Design review of a minibinder against a Sporosarcina DUF2187 protein

The target was a DUF2187 domain-containing protein from Sporosarcina.

Target sequence: MKELIRLAFPRKDRPISDFVASRYVDEVISFNRNQHEVSGTIHKILENSVIVKISEADAEQIGAASNMTVVAHKNYTVE

Starting binder sequence: DEEEEEEEVEEEIEIVERIIKLLKELKKEAKNNPEAREIIKKIAKALMEFLEELIDYFNGKFPDSIIDRMAKLWEKLVKLLQDQ

Predicted complex (target, then binder):
Amino acid sequence: MKELIRLAFPRKDRPISDFVASRYVDEVISFNRNQHEVSGTIHKILENSVIVKISEADAEQIGAASNMTVVAHKNYTVE
Amino acid sequence: DEEEEEEEVEEEIEIVERIIKLLKELKKEAKNNPEAREIIKKIAKALMEFLEELIDYFNGKFPDSIIDRMAKLWEKLVKLLQDQ
């Protein structure tokens, strides 16, 4: 599946930044969405994004359809 | 070309959205059919992998409204897989 998608949407080779290399599963991160600051824990780390687990209350507040959402590495901060 | 990529993805998103609606309906009709529910889960997981890869691809280029739409569909699939 991933290989077929990467043929249609080829990615450029990029070095992993020190910031991204330092991320780990279950790390607490913060991001702003729909004018709300939300905290969550990293569930999975992708090349350009993290999958973050957030509370059901926060999901409802920001209009997310579930308690998991995808956040670009450039759009969140760590402590 | 970025404009061509976005137009192509918009068409694919419309198809995925229709499939998600059908999966939700089929899940209700397959309440007492474990084999059908397993097939529904496999299709949902494949769609999640597809959307996840595209969201991550575009997050490496630029933020825009198409990313938000794909993320919403991805989130709906998470909920579909979590619900009984």

Every structure and binding outcome described here was predicted by computation, and none was measured.

The first variant carried Glu10Leu, at a position in the binder's first helix that had no consistent contact with the target. Its predicted interaction kept about the strength of the baseline, the starting design. Leucine did not engage the target either, which probably explains the indifference. Binder Val9 and Glu53 stopped resting against target Phe9 and Arg6, respectively, at no evident cost.

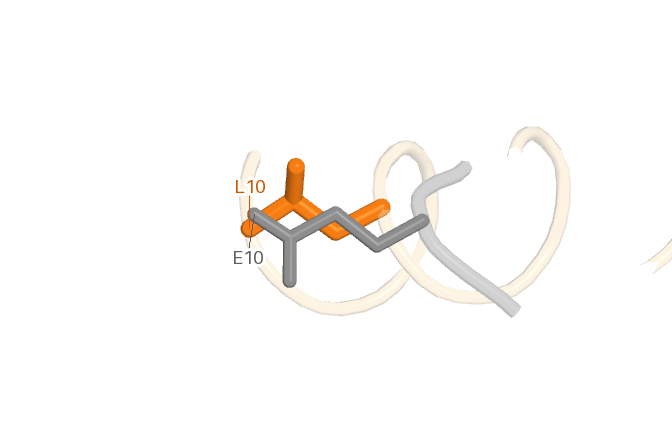
Glu10Leu, with the old side chain in gray and the new one in orange; target residues, blue in these close-ups, are too distant to appear here. Each close-up shows one of several predicted models, with close polar atoms joined by dashes; the discussion ignores those that don't recur across predictions.

The next variant combined Glu53Asp and Phe62Lys. Glu53, in the binder's second helix, lay against target Lys2, Ile5 and Arg6, formed salt bridges with Arg6 and Arg11, and hydrogen-bonded to Arg11 through its own backbone. Phe62, in a binder loop, had no regular target contact. Predicted association was strongly disfavored relative to the baseline, and the binder could not be placed reliably. Aspartate keeps the charge but may be too short to reach the arginines, while losing Phe62 could have disturbed the binder's fold. The two effects could not be separated.

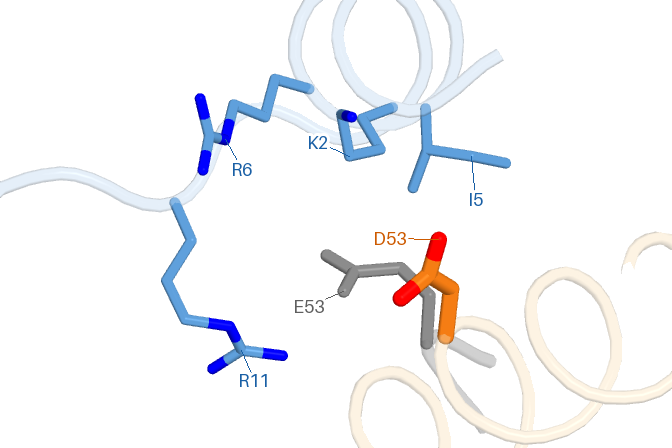
Glu53Asp, shown with target Lys2, Ile5, Arg6 and Arg11.

Asp56Leu changed another second-helix residue. Asp56 formed a salt bridge with target Arg11 and lay along the loop from Leu46 to Asn48, close to the like charge of Glu47. It hydrogen-bonded to the target backbone at Glu47, Asn48 and Ser49 and to the Ser49 side chain, while its own backbone bonded to Asn48. Binding was predicted to be far poorer, with no dependable model of the complex. Leucine can neither accept side-chain hydrogen bonds nor pair with arginine, and these losses probably outweighed any relief from repulsion by Glu47.

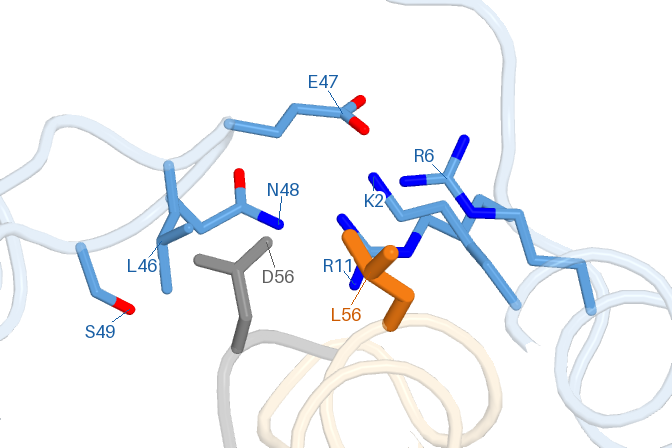
Asp56Leu, laid onto the baseline pose, with target Lys2, Arg6, Arg11 and Leu46 through Ser49.

Glu53Leu, made alone, replaced the binder glutamate that lay against the target's Ile5 and paired with Arg6 and Arg11. Introducing it sharply decreased predicted affinity, and no trustworthy binding arrangement emerged. Leucine offers nonpolar surface but no charge. Taken with the aspartate variant, this suggested a need for a negative charge, possibly with the reach of glutamate.

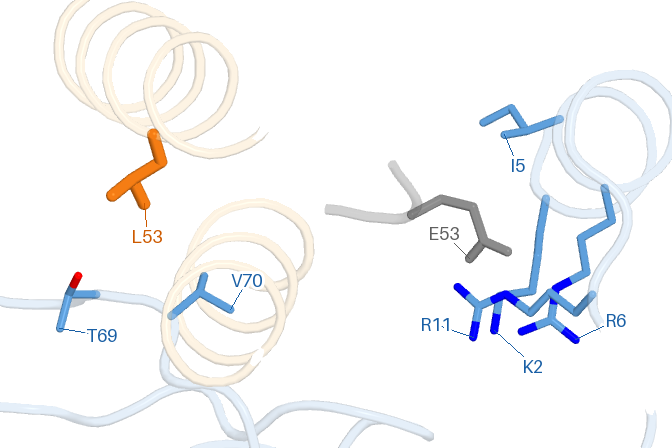
Glu53Leu, laid onto the baseline pose, with target Lys2, Ile5, Arg6, Arg11, Thr69 and Val70.

Glu52Asn altered the neighboring binder residue, which formed a salt bridge with target Lys44 and rested against Leu46 and Ile51. Predicted affinity fell steeply, and the binder's position on the target became uncertain. Asparagine is shorter and neutral, so it probably gave up both the pairing with lysine and some of the packing supplied by glutamate's carbon chain.

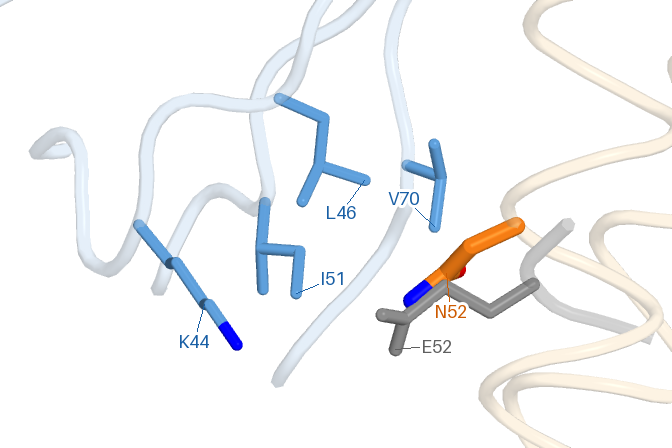
Glu52Asn, shown with target Lys44, Leu46, Ile51 and Val70.

Glu75Arg reversed a charge in the binder's third helix. Glu75 lay against target Ala64, Ala65 and Thr69, hydrogen-bonded to Thr69 and the Ala65 backbone, and bonded to Ser66 through its own backbone. The modelled interaction lost a great deal of strength against the baseline. The binder settled differently, with Arg75 against target Met68. Binder Asp64 gained a salt bridge to target Arg33, but binder Glu52 left target Ile51, among other changes. Arginine is a hydrogen-bond donor and probably could not replace a carboxylate that accepted bonds from this part of the target.

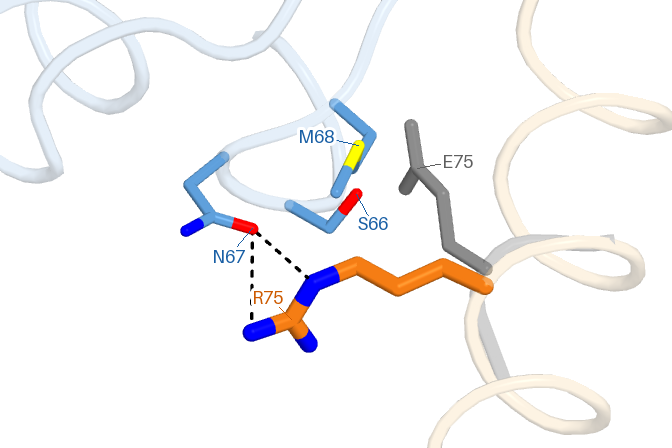
Glu75Arg, with the old binder laid onto the new pose, beside target Ser66, Asn67 and Met68.

Ala46Gly removed a methyl group from the binder's second helix, where the alanine only grazed target Met1. Predicted association was on par with the baseline. Glycine kept the same marginal contact, suggesting that the methyl contributed little to the interface. The edit was not retained.

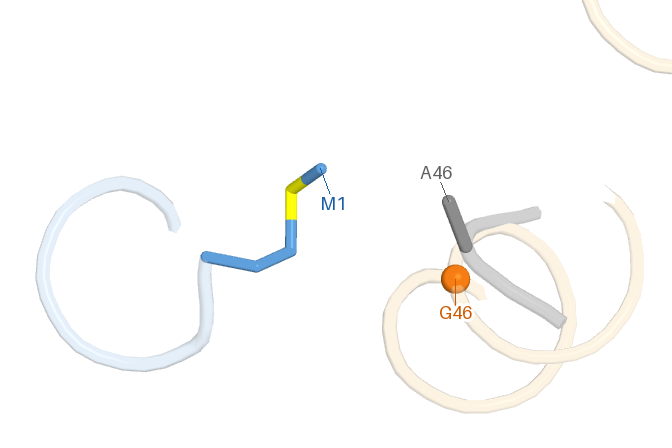
Ala46Gly, shown with target Met1.

Lys79Ile changed a third-helix residue of the binder that lightly brushed target Ala65 and Ser66. Binding was predicted to be much poorer. Isoleucine made no lasting target contact. Elsewhere, binder Asn59 lost its hydrogen bond to target Ser49, binder Lys72 lost its bond to the backbone of target Gly63, and binder Glu53 no longer rested against target Arg6. The lysine's faint contacts did not explain so large a penalty, so the effect may have been indirect.

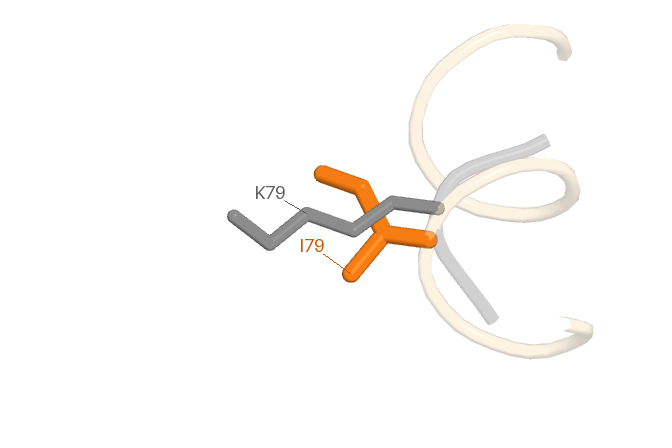
Lys79Ile, with the old binder laid onto the new pose and no target residue near enough to draw.

Lys79Thr put a small polar side chain at the same site beside target Ala65 and Ser66. It decreased predicted affinity, though less than isoleucine had. Threonine formed a hydrogen bond to the Ala65 backbone, which may have softened the loss. Both replacements remove a positive charge and branch close to the backbone, which suits helices less well, and either feature could have mattered.

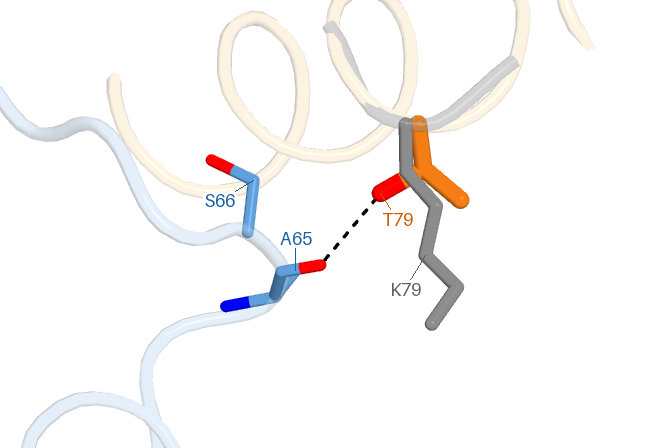
Lys79Thr, shown with target Ala65 and Ser66.

Tyr57Trp enlarged an aromatic residue in the binder's second helix that rested against target Phe9 and Arg11. Predicted affinity fell. Tryptophan kept those partners, reached Arg6 and Pro10, and hydrogen-bonded to the Phe9 backbone. However, binder Glu53 lost its packing and salt bridge with Arg6 and its backbone bond to Arg11. The larger ring may have gained its contacts at the expense of that neighbor.

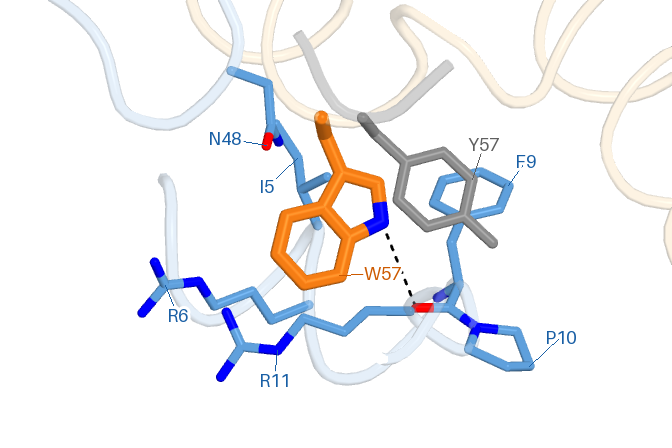
Tyr57Trp, shown with target Ile5, Arg6, Phe9, Pro10, Arg11 and Asn48.

Leu54Ala shortened a second-helix side chain of the binder that lay against target Phe9. The predicted interaction gained strength, and this variant became the baseline for the edits that followed. Alanine still touched Phe9, binder Phe50 and Glu53 now met it too, and binder Tyr57 reached target Pro10. The smaller residue probably let Phe9 settle more closely against the helix. Binder Val9 lost contact with Phe9, and Glu53 gave up its packing and salt bridge with Arg6 while keeping Arg11, so the Arg6 pairing appeared dispensable.

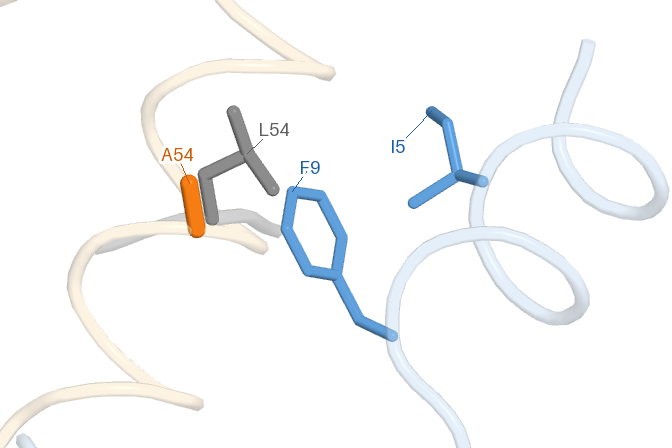
Leu54Ala, shown with target Ile5 and Phe9.

Trp74Tyr changed the third-helix aromatic of the binder that covered target Ile51, Met68, Thr69 and Val70. Predicted association was disfavored relative to the new baseline. Tyrosine reached only Ile51 and Val70, and binder Asn59 lost its hydrogen bond to target Ser49, although the backbone of binder Glu75 regained a bond to target Ser66. This largely nonpolar strand surface seemed to need the breadth of tryptophan's double ring.

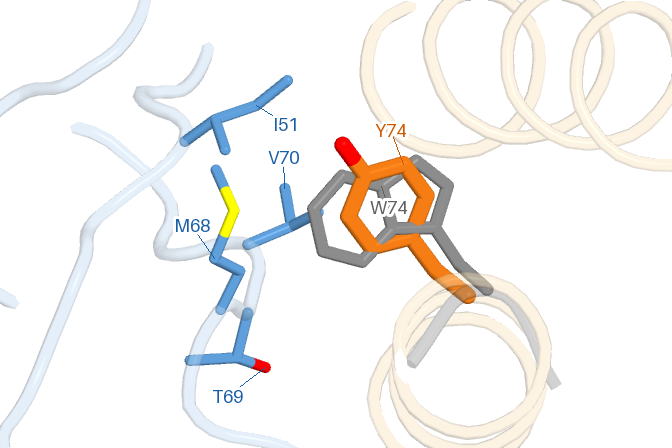
Trp74Tyr, shown with target Ile51, Met68, Thr69 and Val70.

Glu75Ala truncated the binder glutamate that lay against target Ala64, Ala65 and Thr69 and hydrogen-bonded to Thr69 and the Ala65 backbone. Binding was predicted to be poorer. The binder moved, leaving Ala75 against target Met68. Binder Phe50 and Glu52 found some new packing, but Glu52 left target Ile51, and binder Asp56 lost its salt bridge to target Arg11 and its backbone bond to Asn48. Since both arginine and alanine displaced the binder, the glutamate's hydrogen bonds probably helped fix its orientation.

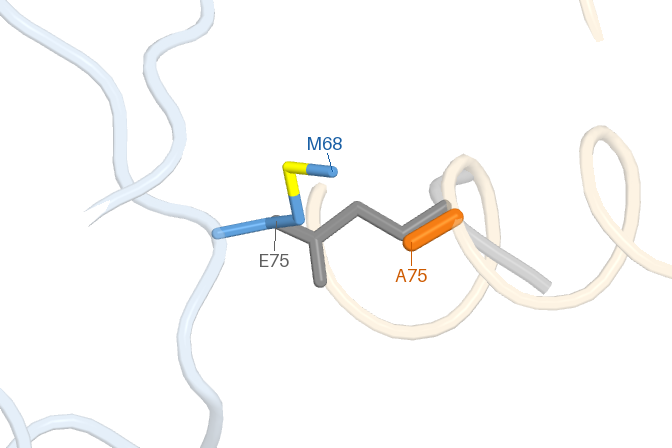
Glu75Ala, with the old binder laid onto the new pose, beside target Met68.

Asn59Val replaced a second-helix residue of the binder that hydrogen-bonded to target Ser49 and touched Ala72. Introducing it left predicted affinity essentially unchanged. In an altered pose, valine lay against Ser49, Val70 and Ala72, and binder Glu52 and Ile55 met target Leu46. Some contacts disappeared, including that of binder Tyr57 with target Arg11. The added nonpolar packing may have roughly offset the losses, and Asn59 was kept.

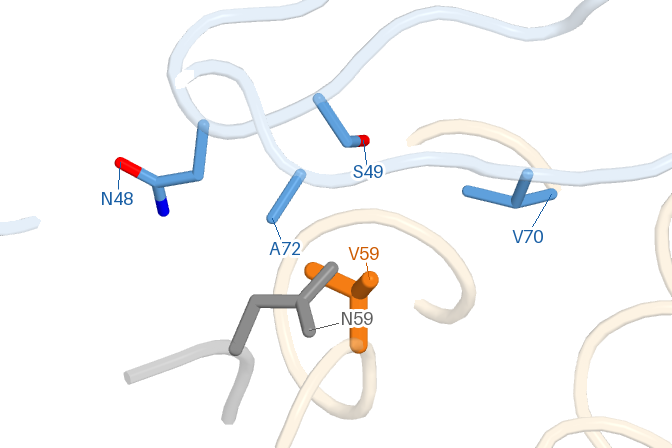
Asn59Val, shown with target Asn48, Ser49, Val70 and Ala72.

Lys76Ser shortened a third-helix residue of the binder that only skimmed target Ala65. Predicted affinity fell. Serine made the same faint contact, but binder Lys72 lost its hydrogen bond to the backbone of target Gly63, and binder Tyr57 left target Pro10. The local contact did not account for the result, though serine's weaker preference for helices or the missing charge may have contributed.

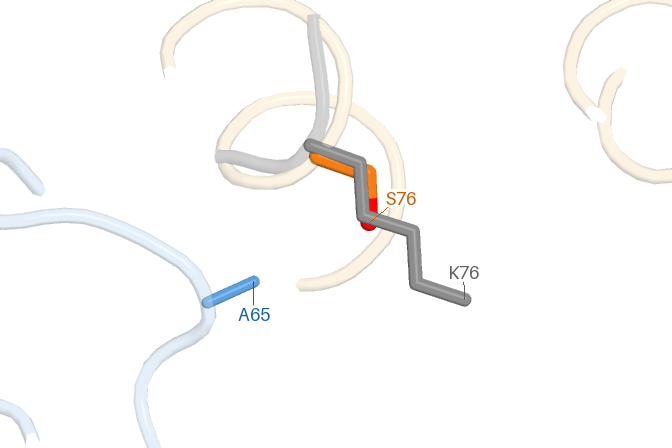
Lys76Ser, shown with target Ala65.

Phe58Tyr and Asp64Ser were made together. In the baseline, Phe58 on the binder's second helix rested against target Phe9, while Asp64, in a binder loop, had no persistent target contact. The modelled interaction gained strength, and both edits were kept. Tyr58 was only marginally in touch with Phe9, and Ser64 did not engage the target. The contacts therefore did not explain the gain, and neither edit could be credited individually.

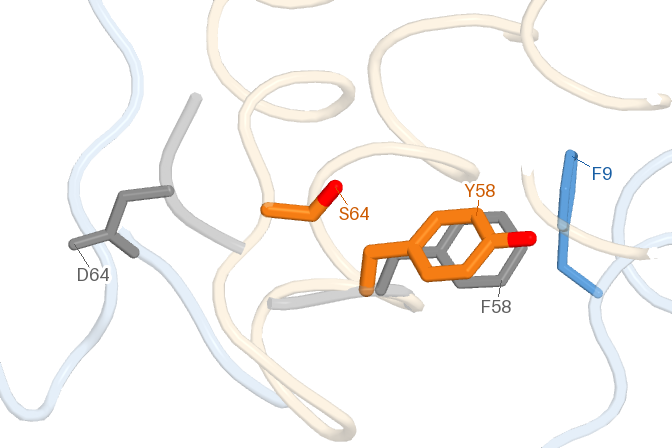
The Phe58Tyr and Asp64Ser variant, shown with target Phe9.

The best design overall carried Leu54Ala, Phe58Tyr and Asp64Ser. It was predicted to bind far better than the starting design, with a confidently modelled interface.

Final binder sequence: DEEEEEEEVEEEIEIVERIIKLLKELKKEAKNNPEAREIIKKIAKALMEFLEEAIDYYNGKFPSSIIDRMAKLWEKLVKLLQDQ

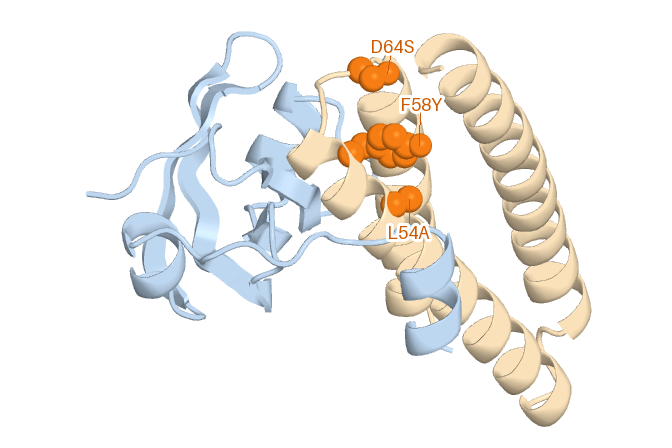
The final complex, with the target in pale blue, the binder in pale orange and the side chains that differ from the start as orange spheres.

The predictions favored an interface carried by the binder's second and third helices, with acidic side chains at its polar sites. Binder Glu52 paired with target Lys44, Glu53 and Asp56 with target Arg11, and Asp56 also bonded to the target backbone from Glu47 to Ser49. Binder Glu75 accepted hydrogen bonds from target Ala65 and Thr69. For nonpolar contact, the predictions favored the broad ring of binder Trp74 over target Ile51 and Met68 through Val70, and a small residue at binder position 54, flanked by Phe50 and Tyr57, to receive target Phe9. Tyr58 and Ser64 were supported only as a pair, while binder positions 10, 46 and 59 tolerated the replacements tried.

The predictions argued against removing any of those acidic groups, enlarging Tyr57 or shrinking Trp74. They also favored keeping binder Lys76 and Lys79, whose replacement was costly despite their faint contact with the target.